# A nanobody against a Cytophagales DUF1566 protein

The target is a DUF1566 domain-containing protein from Cytophagales.

Target sequence: MEIGDAYQGGIIAYILQDVDPGYVAGETHGIITALEDQGFAAWGCFEGLIVGTSTAIGTGAANTIAIVNSCAEAGIAAKLCDDLVIVEYDDWYLPSKDELNKLYLNSEAIGGFGNYFYWSSSESVDGFAWEQRFNDSGQFTNVKSNASRVRAVRAF

Starting nanobody, numbered sequentially along its chain: EVQLQESGGGLVQAGGSLRLSCAASGSTFSINNTGWYRQAPGKQREVVAVIESDGSTFYVDSVKGRFTISRDNAKNTVYLQMNSLKPEDTAVYYCNVRFMDPDITDEWGKGTLVTVSS

The predicted pose of the binder on its target:
């Protein structure tokens, strides 16, 4: 089982290492990406700060739930992931900042990425959230009302 | 510094067409992406269509098949062709430019009002 392999409705994007939260010796866990981008969307909660998002690997699913529950705007990035159903899998989420960075680092093996800005599920400061540009290693904050690309992931 | 000017809005009957233009001064539309957004009264701004530097396009589902985004790099202009207009398309339409350099803030136009009467 390697990064880039088809697995459970997507492509294996990252395999947890012993320094990562959720690593279990003798078990293989990681992150699966959807095959295609889910589109463009605003982040949501344009007027304020959401309490409870985190940046670390393993936090994207909880972040996604927090955004969906806190932000009422239609068609926002986290909602595109939360509503996604591919085959039997419906546990898709918007990757956290650090999970998104793993997608960037492995983007050639995963495929389907271009030189675009992608949202993470990690809030930065009031009115801003983290995104990553896939033409370099840079991670940036952007205004929550701007649209950026969305690529859903799920844990395995 | 980039300035964006939208034009082409107005009052139109349902089923009609409008073509919006977004002209840029001091830039090219081969940056990262250019998009059209709209804001209806009492609602938040939403994305309508995006054209990326590589020419790929995205449309929100409510406008697919009716709206077409295009770009003329020689004129530094982005267009939104809006066909089969519906009253729910009534909004102020804004164009936006995202730059390749992440330290440059996105630019927004002043907006152009589109009103679709039934």

All structures here are computed, and whether a swap strengthens, weakens or preserves binding is predicted rather than measured.

## CDR2 beside the target's Phe40

The binder's Phe58, in CDR2, rests against the target's Phe40. Is serine in place of Phe58 predicted to harm or help the complex? It is predicted to harm it, so the starting design stays. The variant has no reliable modelled pose, but a small polar side chain probably cannot cover Phe40 as a ring does.

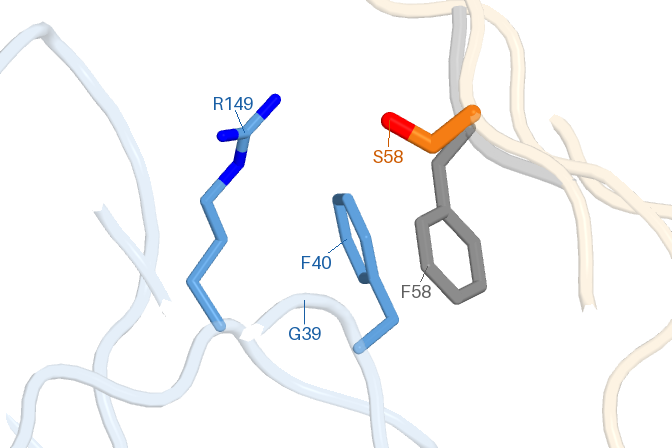
Serine in place of Phe58, overlaid on the earlier pose near target Gly39, Phe40 and Arg149, with the old side chain gray, the new one orange and target residues blue. The close-ups each come from a single predicted structure, whose polar contacts are dashed; the description keeps to bonds found in a majority of the models.

The next step puts leucine in place of the same Phe58, and asparagine in place of Asp101, a CDR3 residue that grazes the target's Arg133. How does binding shift, if at all? It is predicted to shift downward, again without a dependable pose, and both swaps are dropped. Leucine is hydrophobic but has no flat aromatic face, which may matter here, although either swap could be responsible.

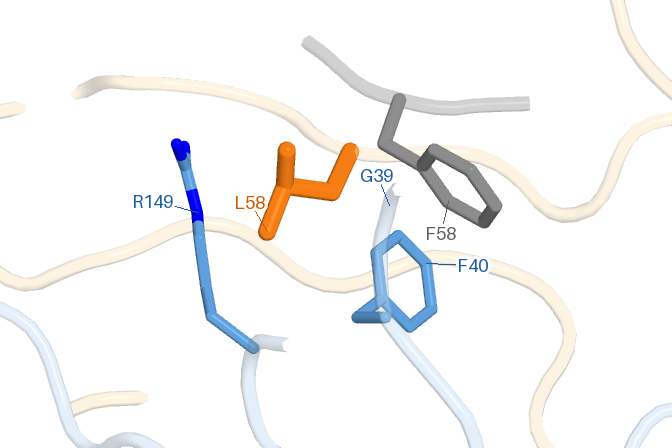
Leucine in place of Phe58, with target Gly39, Phe40 and Arg149.

Nearby in CDR2, Ser56 only brushes the target's Tyr116 and Arg149. Does glutamate in place of Ser56 improve binding, or is it a liability? Neither: the prediction is about the same, and serine stays. The glutamate does form a salt bridge with Arg149. That arginine already pairs with the binder's Glu52, so a second acid may add little.

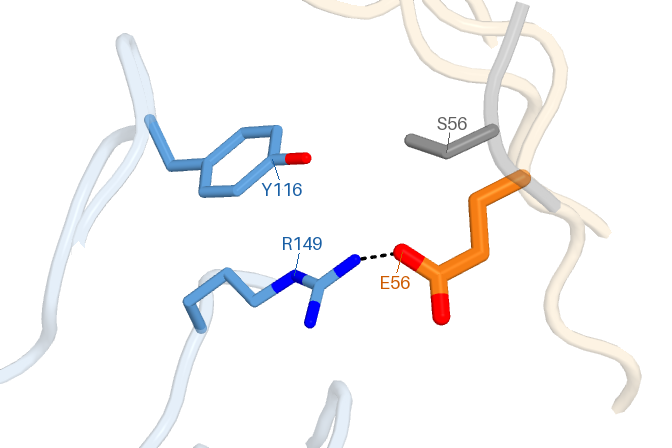
Glutamate in place of Ser56, with target Tyr116 and Arg149.

Now consider tryptophan in place of Phe58, the ring lying on the target's Phe40. Is this variant predicted to be the better binder? Yes, and it becomes the best design so far. Trp58 covers the target's Gly39 as well as Phe40, and the binder's framework Val47 now reaches Phe40 too. Glycine has no side chain to get in the way, so the broader ring can probably lie close against this strand.

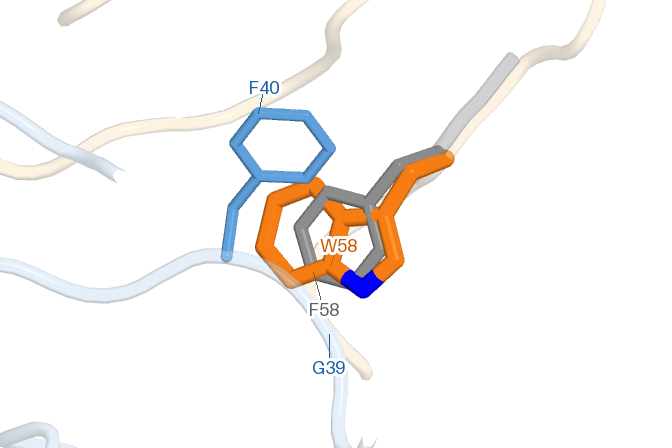
Tryptophan in place of Phe58, with target Gly39 and Phe40.

## CDR3 beside the target's Arg133

In CDR3, Phe99 lightly touches the target's Phe117 and Arg133, while Asp101 skims Arg133. With tyrosine in place of Phe99 and histidine in place of Asp101, is the binder predicted to hold the target more strongly? No, it appears to bind more weakly, and neither swap is kept. Tyr99 still grazes Phe117 and His101 still grazes Arg133, so the contacts explain little. Losing a negative charge near the arginine may contribute.

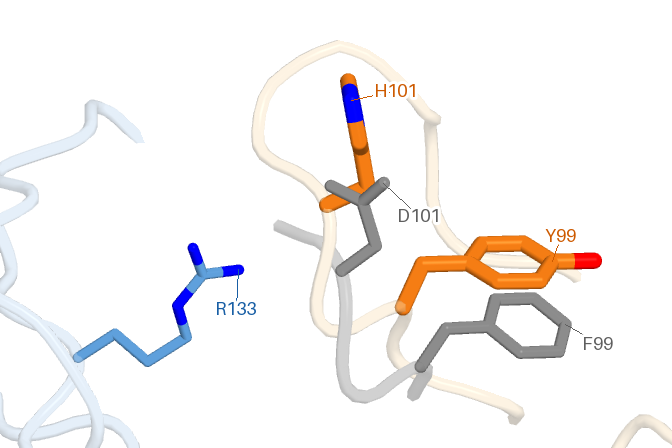
Tyrosine in place of Phe99 and histidine in place of Asp101, with target Arg133.

Between those positions, the binder's Met100 hydrogen-bonds to the target's Arg133 through its backbone. Does aspartate in place of Met100 reduce binding? No, predicted binding rises greatly, making this the best design so far.

Asp100 forms a salt bridge with Arg133, and the pose shifts. The binder's Asn32 settles against the target's Tyr116. Its Asp54 trades a hydrogen bond to Tyr116 for one to the target's Asn115, while packing against the tyrosine, and its Arg98 loses a hydrogen bond to the target's Ser148. An acid suits an arginine neighbor, but the gain could also come from shedding methionine or from the new seating.

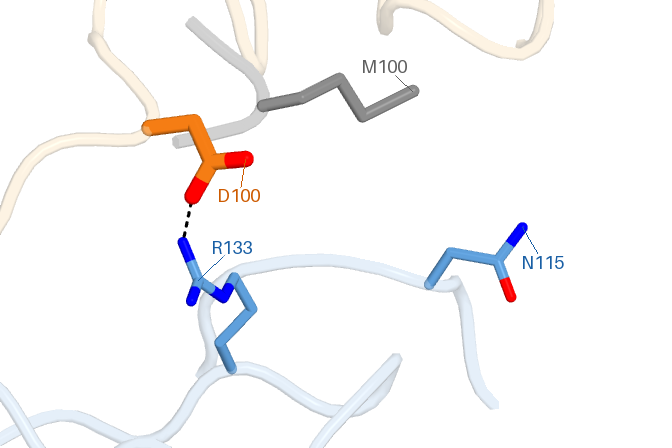
Aspartate in place of Met100, with target Asn115 and Arg133.

## Around the target's Tyr116 and Phe117

The binder's Asp54 now engages the target's Asn115 and Tyr116, while Asp101 has no lasting contact. Is tryptophan in place of both Asp54 and Asp101 harmful or helpful? It is predicted to be very harmful, and the pair is discarded. No trustworthy pose emerges. Two bulky rings may crowd the interface, and two negative charges are gone, but the effects cannot be separated.

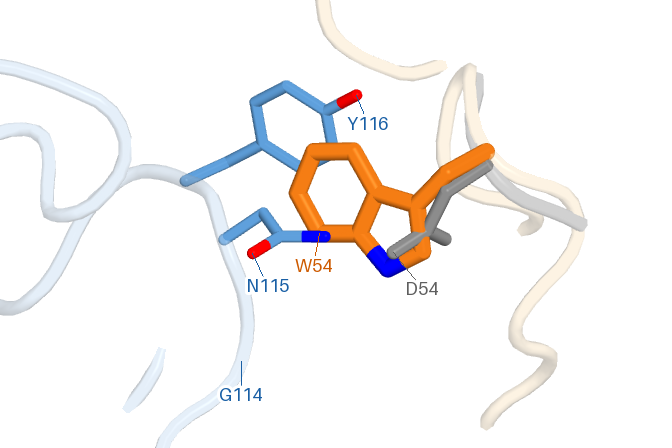
Tryptophan in place of Asp54, overlaid on the earlier pose near target Gly114, Asn115 and Tyr116.

Glu52, in CDR2, lies against the target's Phe40 and Tyr116 and forms a salt bridge with its Arg149. Phe99, in CDR3, just reaches the target's Phe117. Can you tell how binding shifts with leucine in place of both Glu52 and Phe99? It is predicted to fall steeply, so both original residues stay.

The nanobody adopts a different pose, with Leu52 on the target's Phe46 and Leu99 making no steady contact. Glutamate offers both carbon atoms for the rings and a charge for the arginine. Losing that combination is a plausible cause, though the swap at 99 may share the blame.

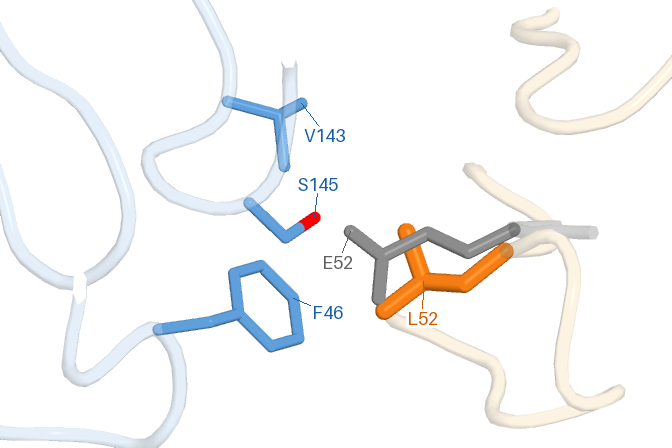
Leucine in place of Glu52, with the earlier binder overlaid on the variant's pose near target Phe46, Val143 and Ser145.

The binder's Arg98, in CDR3, packs against the target's Phe117 and Asn142 and forms a salt bridge with its Glu131. Does lysine in place of Arg98 improve binding, or is it a liability? It is a severe liability in the prediction, and arginine stays.

Lys98 keeps the Phe117 contact and the salt bridge, loses Asn142 and hydrogen-bonds to the target's Ser148. The backbone of the binder's Asp100 also gains a hydrogen bond to the target's Arg133. These contacts hardly account for so large a drop. Perhaps the site needs arginine's flat guanidinium group as well as its charge.

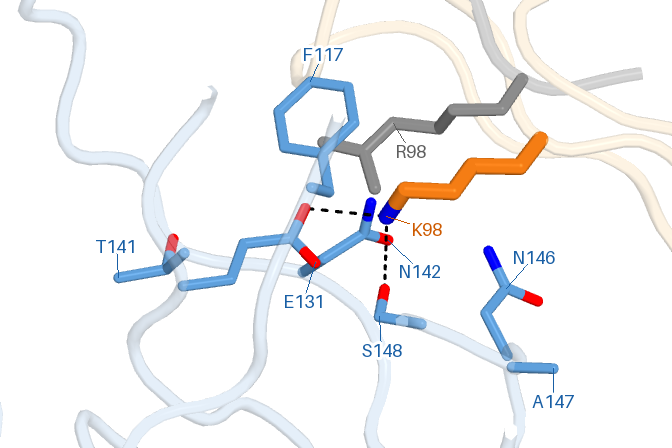
Lysine in place of Arg98, with target residues including Phe117, Glu131, Asn142 and Ser148.

## Along CDR2

The binder's Trp58 spans the target's Gly39 and Phe40. With leucine in place of Trp58, is the variant predicted to be the better binder? No, it is predicted to be far worse, so tryptophan remains. The model finds no convincing pose. Because leucine comes alone this time, the result suggests that hydrophobicity is not enough and that this patch favors a broad aromatic surface.

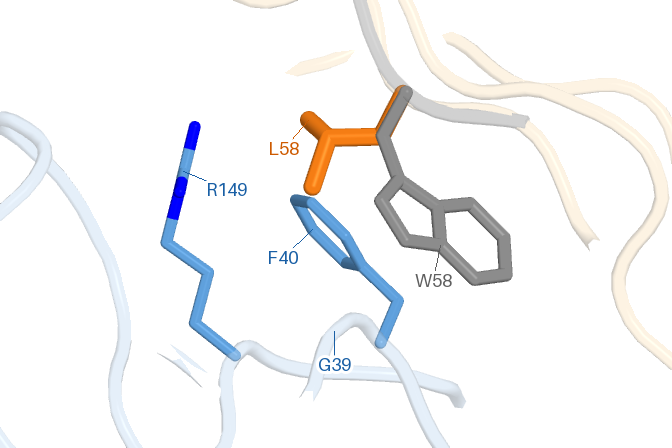
Leucine in place of Trp58, overlaid on the earlier pose near target Gly39, Phe40 and Arg149.

The binder's Ser53 and Asp54 both lean on the target's Tyr116, and Asp54 also hydrogen-bonds to its Asn115. Does threonine in place of Ser53, with leucine in place of Asp54, give stronger predicted binding? No, it appears far weaker, and the best design so far is unchanged. The pose is different, and neither new residue holds a steady contact. This turn may need small polar side chains, though position 54 has been changed only alongside another swap.

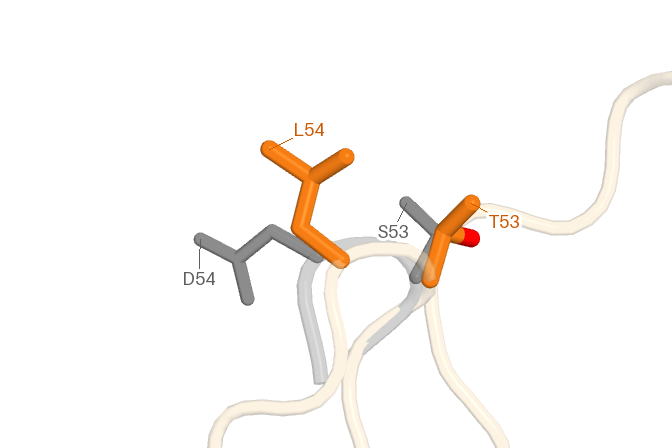
Threonine in place of Ser53 and leucine in place of Asp54, with the earlier binder overlaid on the variant's pose.

## CDR1 and CDR3

Asn33, in CDR1, scarcely meets the target's Phe40, while Asp106, in CDR3, hydrogen-bonds to the target's Asn146. Does valine in place of Asn33, together with serine in place of Asp106, reduce binding? No, predicted binding increases, and both swaps enter the best design so far.

Val33 nestles against the target's Tyr116 and Phe117, and Ser106 preserves the bond to Asn146. The binder's Asn32 and the backbone of its Asp100 gain hydrogen bonds to the target's Arg133, and its Arg98 regains the one to Ser148. Packing is lost between binder Asp54 and target Tyr116, and between binder Arg98 and target Asn142. A compact hydrophobic group plausibly suits the two rings, but the credit belongs to the pair of swaps.

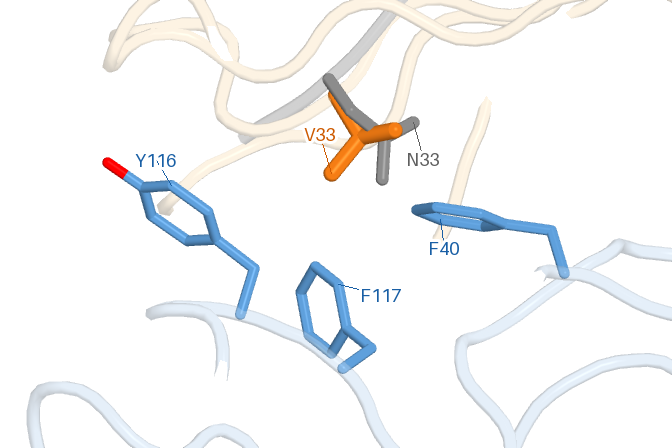
Valine in place of Asn33, with target Phe40, Tyr116 and Phe117.

The binder's Asp100 holds the target's Arg133 by both a salt bridge and a backbone hydrogen bond, and its Pro102 rests on the target's Phe140. Is glutamine in place of Asp100, with methionine in place of Pro102, harmful or helpful? Neither: it is predicted to be roughly neutral and is not adopted.

Gln100 keeps only the backbone bond, Met102 has no stable contact, and the binder's Asp54 returns to packing on the target's Tyr116. The salt bridge therefore seems dispensable in this setting, which cautions against crediting it with all of aspartate's earlier gain.

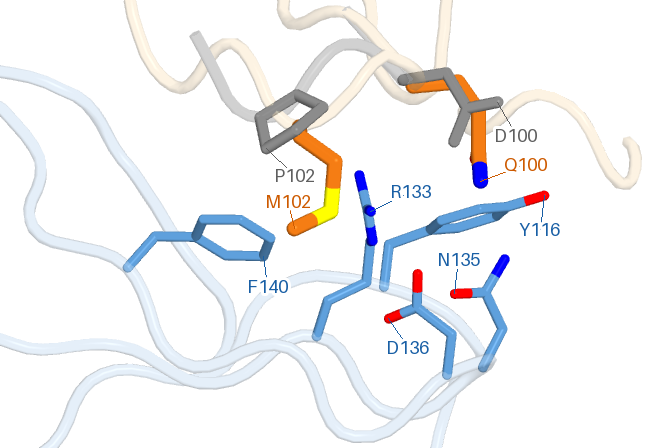
Glutamine in place of Asp100 and methionine in place of Pro102, with target residues including Tyr116, Arg133 and Phe140.

The binder's Arg98 now lies on the target's Phe117, pairs with Glu131, and hydrogen-bonds to Ser148 and the backbone of Ala147. How does binding shift with tyrosine in place of Arg98? It is predicted to drop sharply, and the swap is rejected.

Tyr98 packs on Phe117 and Asn146 and keeps the Ala147 bond, but loses Glu131 and Ser148. The binder's Ile104 moves onto the target's Phe117 and Phe140, while its Pro102 leaves Phe140 and its Asp100 loses the backbone bond to Arg133. Lysine offers charge and tyrosine a flat face, and this site probably needs both in one side chain.

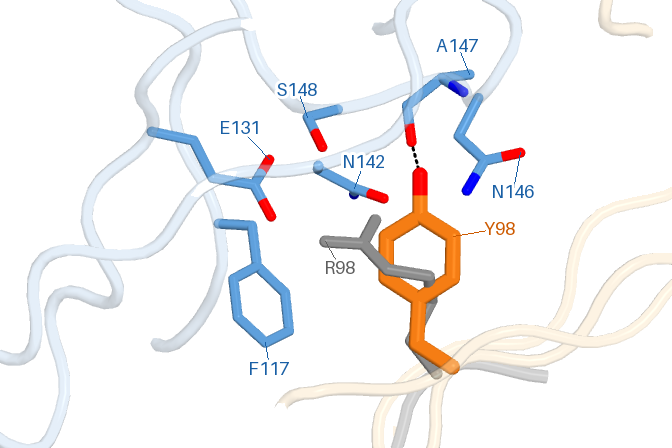
Tyrosine in place of Arg98, with target residues including Phe117, Glu131, Ala147 and Ser148.

The binder's Asp100 makes its two links to the target's Arg133, and its Ser106 hydrogen-bonds to the target's Asn146. Does proline in place of Asp100, with glycine in place of Ser106, improve binding, or is it a liability? Neither: predicted binding is comparable, and the swaps are left out.

Pro100 retains the backbone bond, presumably through its carbonyl, and Gly106 has no steady contact. The binder's Asp54 packs on the target's Tyr116, and its Arg98 exchanges the Ser148 bond for packing on Asn142. The backbone at 100 may be doing much of the work, though the two swaps could also offset each other.

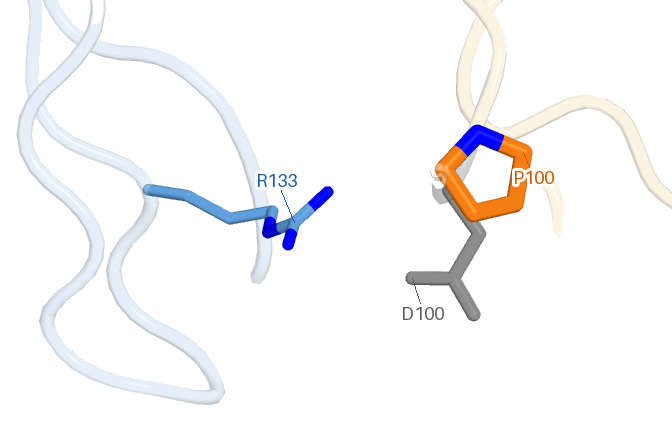
Proline in place of Asp100, with target Arg133.

## The whole interface

The best design overall carries valine in place of Asn33, tryptophan in place of Phe58, aspartate in place of Met100 and serine in place of Asp106. It is predicted to bind far better than the starting nanobody, with a confidently modelled interface.

Final sequence: EVQLQESGGGLVQAGGSLRLSCAASGSTFSINVTGWYRQAPGKQREVVAVIESDGSTWYVDSVKGRFTISRDNAKNTVYLQMNSLKPEDTAVYYCNVRFDDPDITSEWGKGTLVTVSS

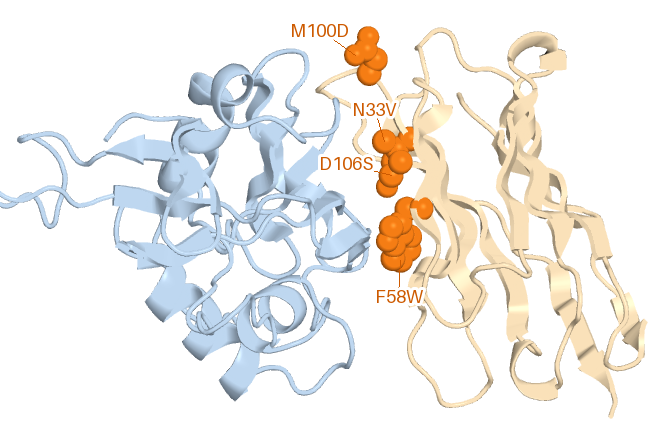
The final complex, with the target pale blue, the binder pale orange and the side chains that differ from the start as orange spheres.

The predictions favor a large aromatic side chain at binder position 58, over the target's Gly39 and Phe40, and arginine at 98, against its Phe117 and Glu131. Both preferences rest on single swaps. Paired swaps give more tentative support to glutamate at 52 beside the target's Arg149, small polar residues at 53 and 54 by its Asn115 and Tyr116, and a compact hydrophobic residue at 33 against its Tyr116 and Phe117.

Near the target's Arg133, the predictions favor aspartate over methionine at binder position 100, yet tolerate glutamine or proline in paired swaps that keep the backbone hydrogen bond. Positions 102 and 106 also appear forgiving, and an extra acid at 56 brings no clear gain. What they disfavor is a small or aliphatic residue at 58, lysine or tyrosine at 98, and combinations that replace the acids at 52 and 54 with hydrophobic side chains.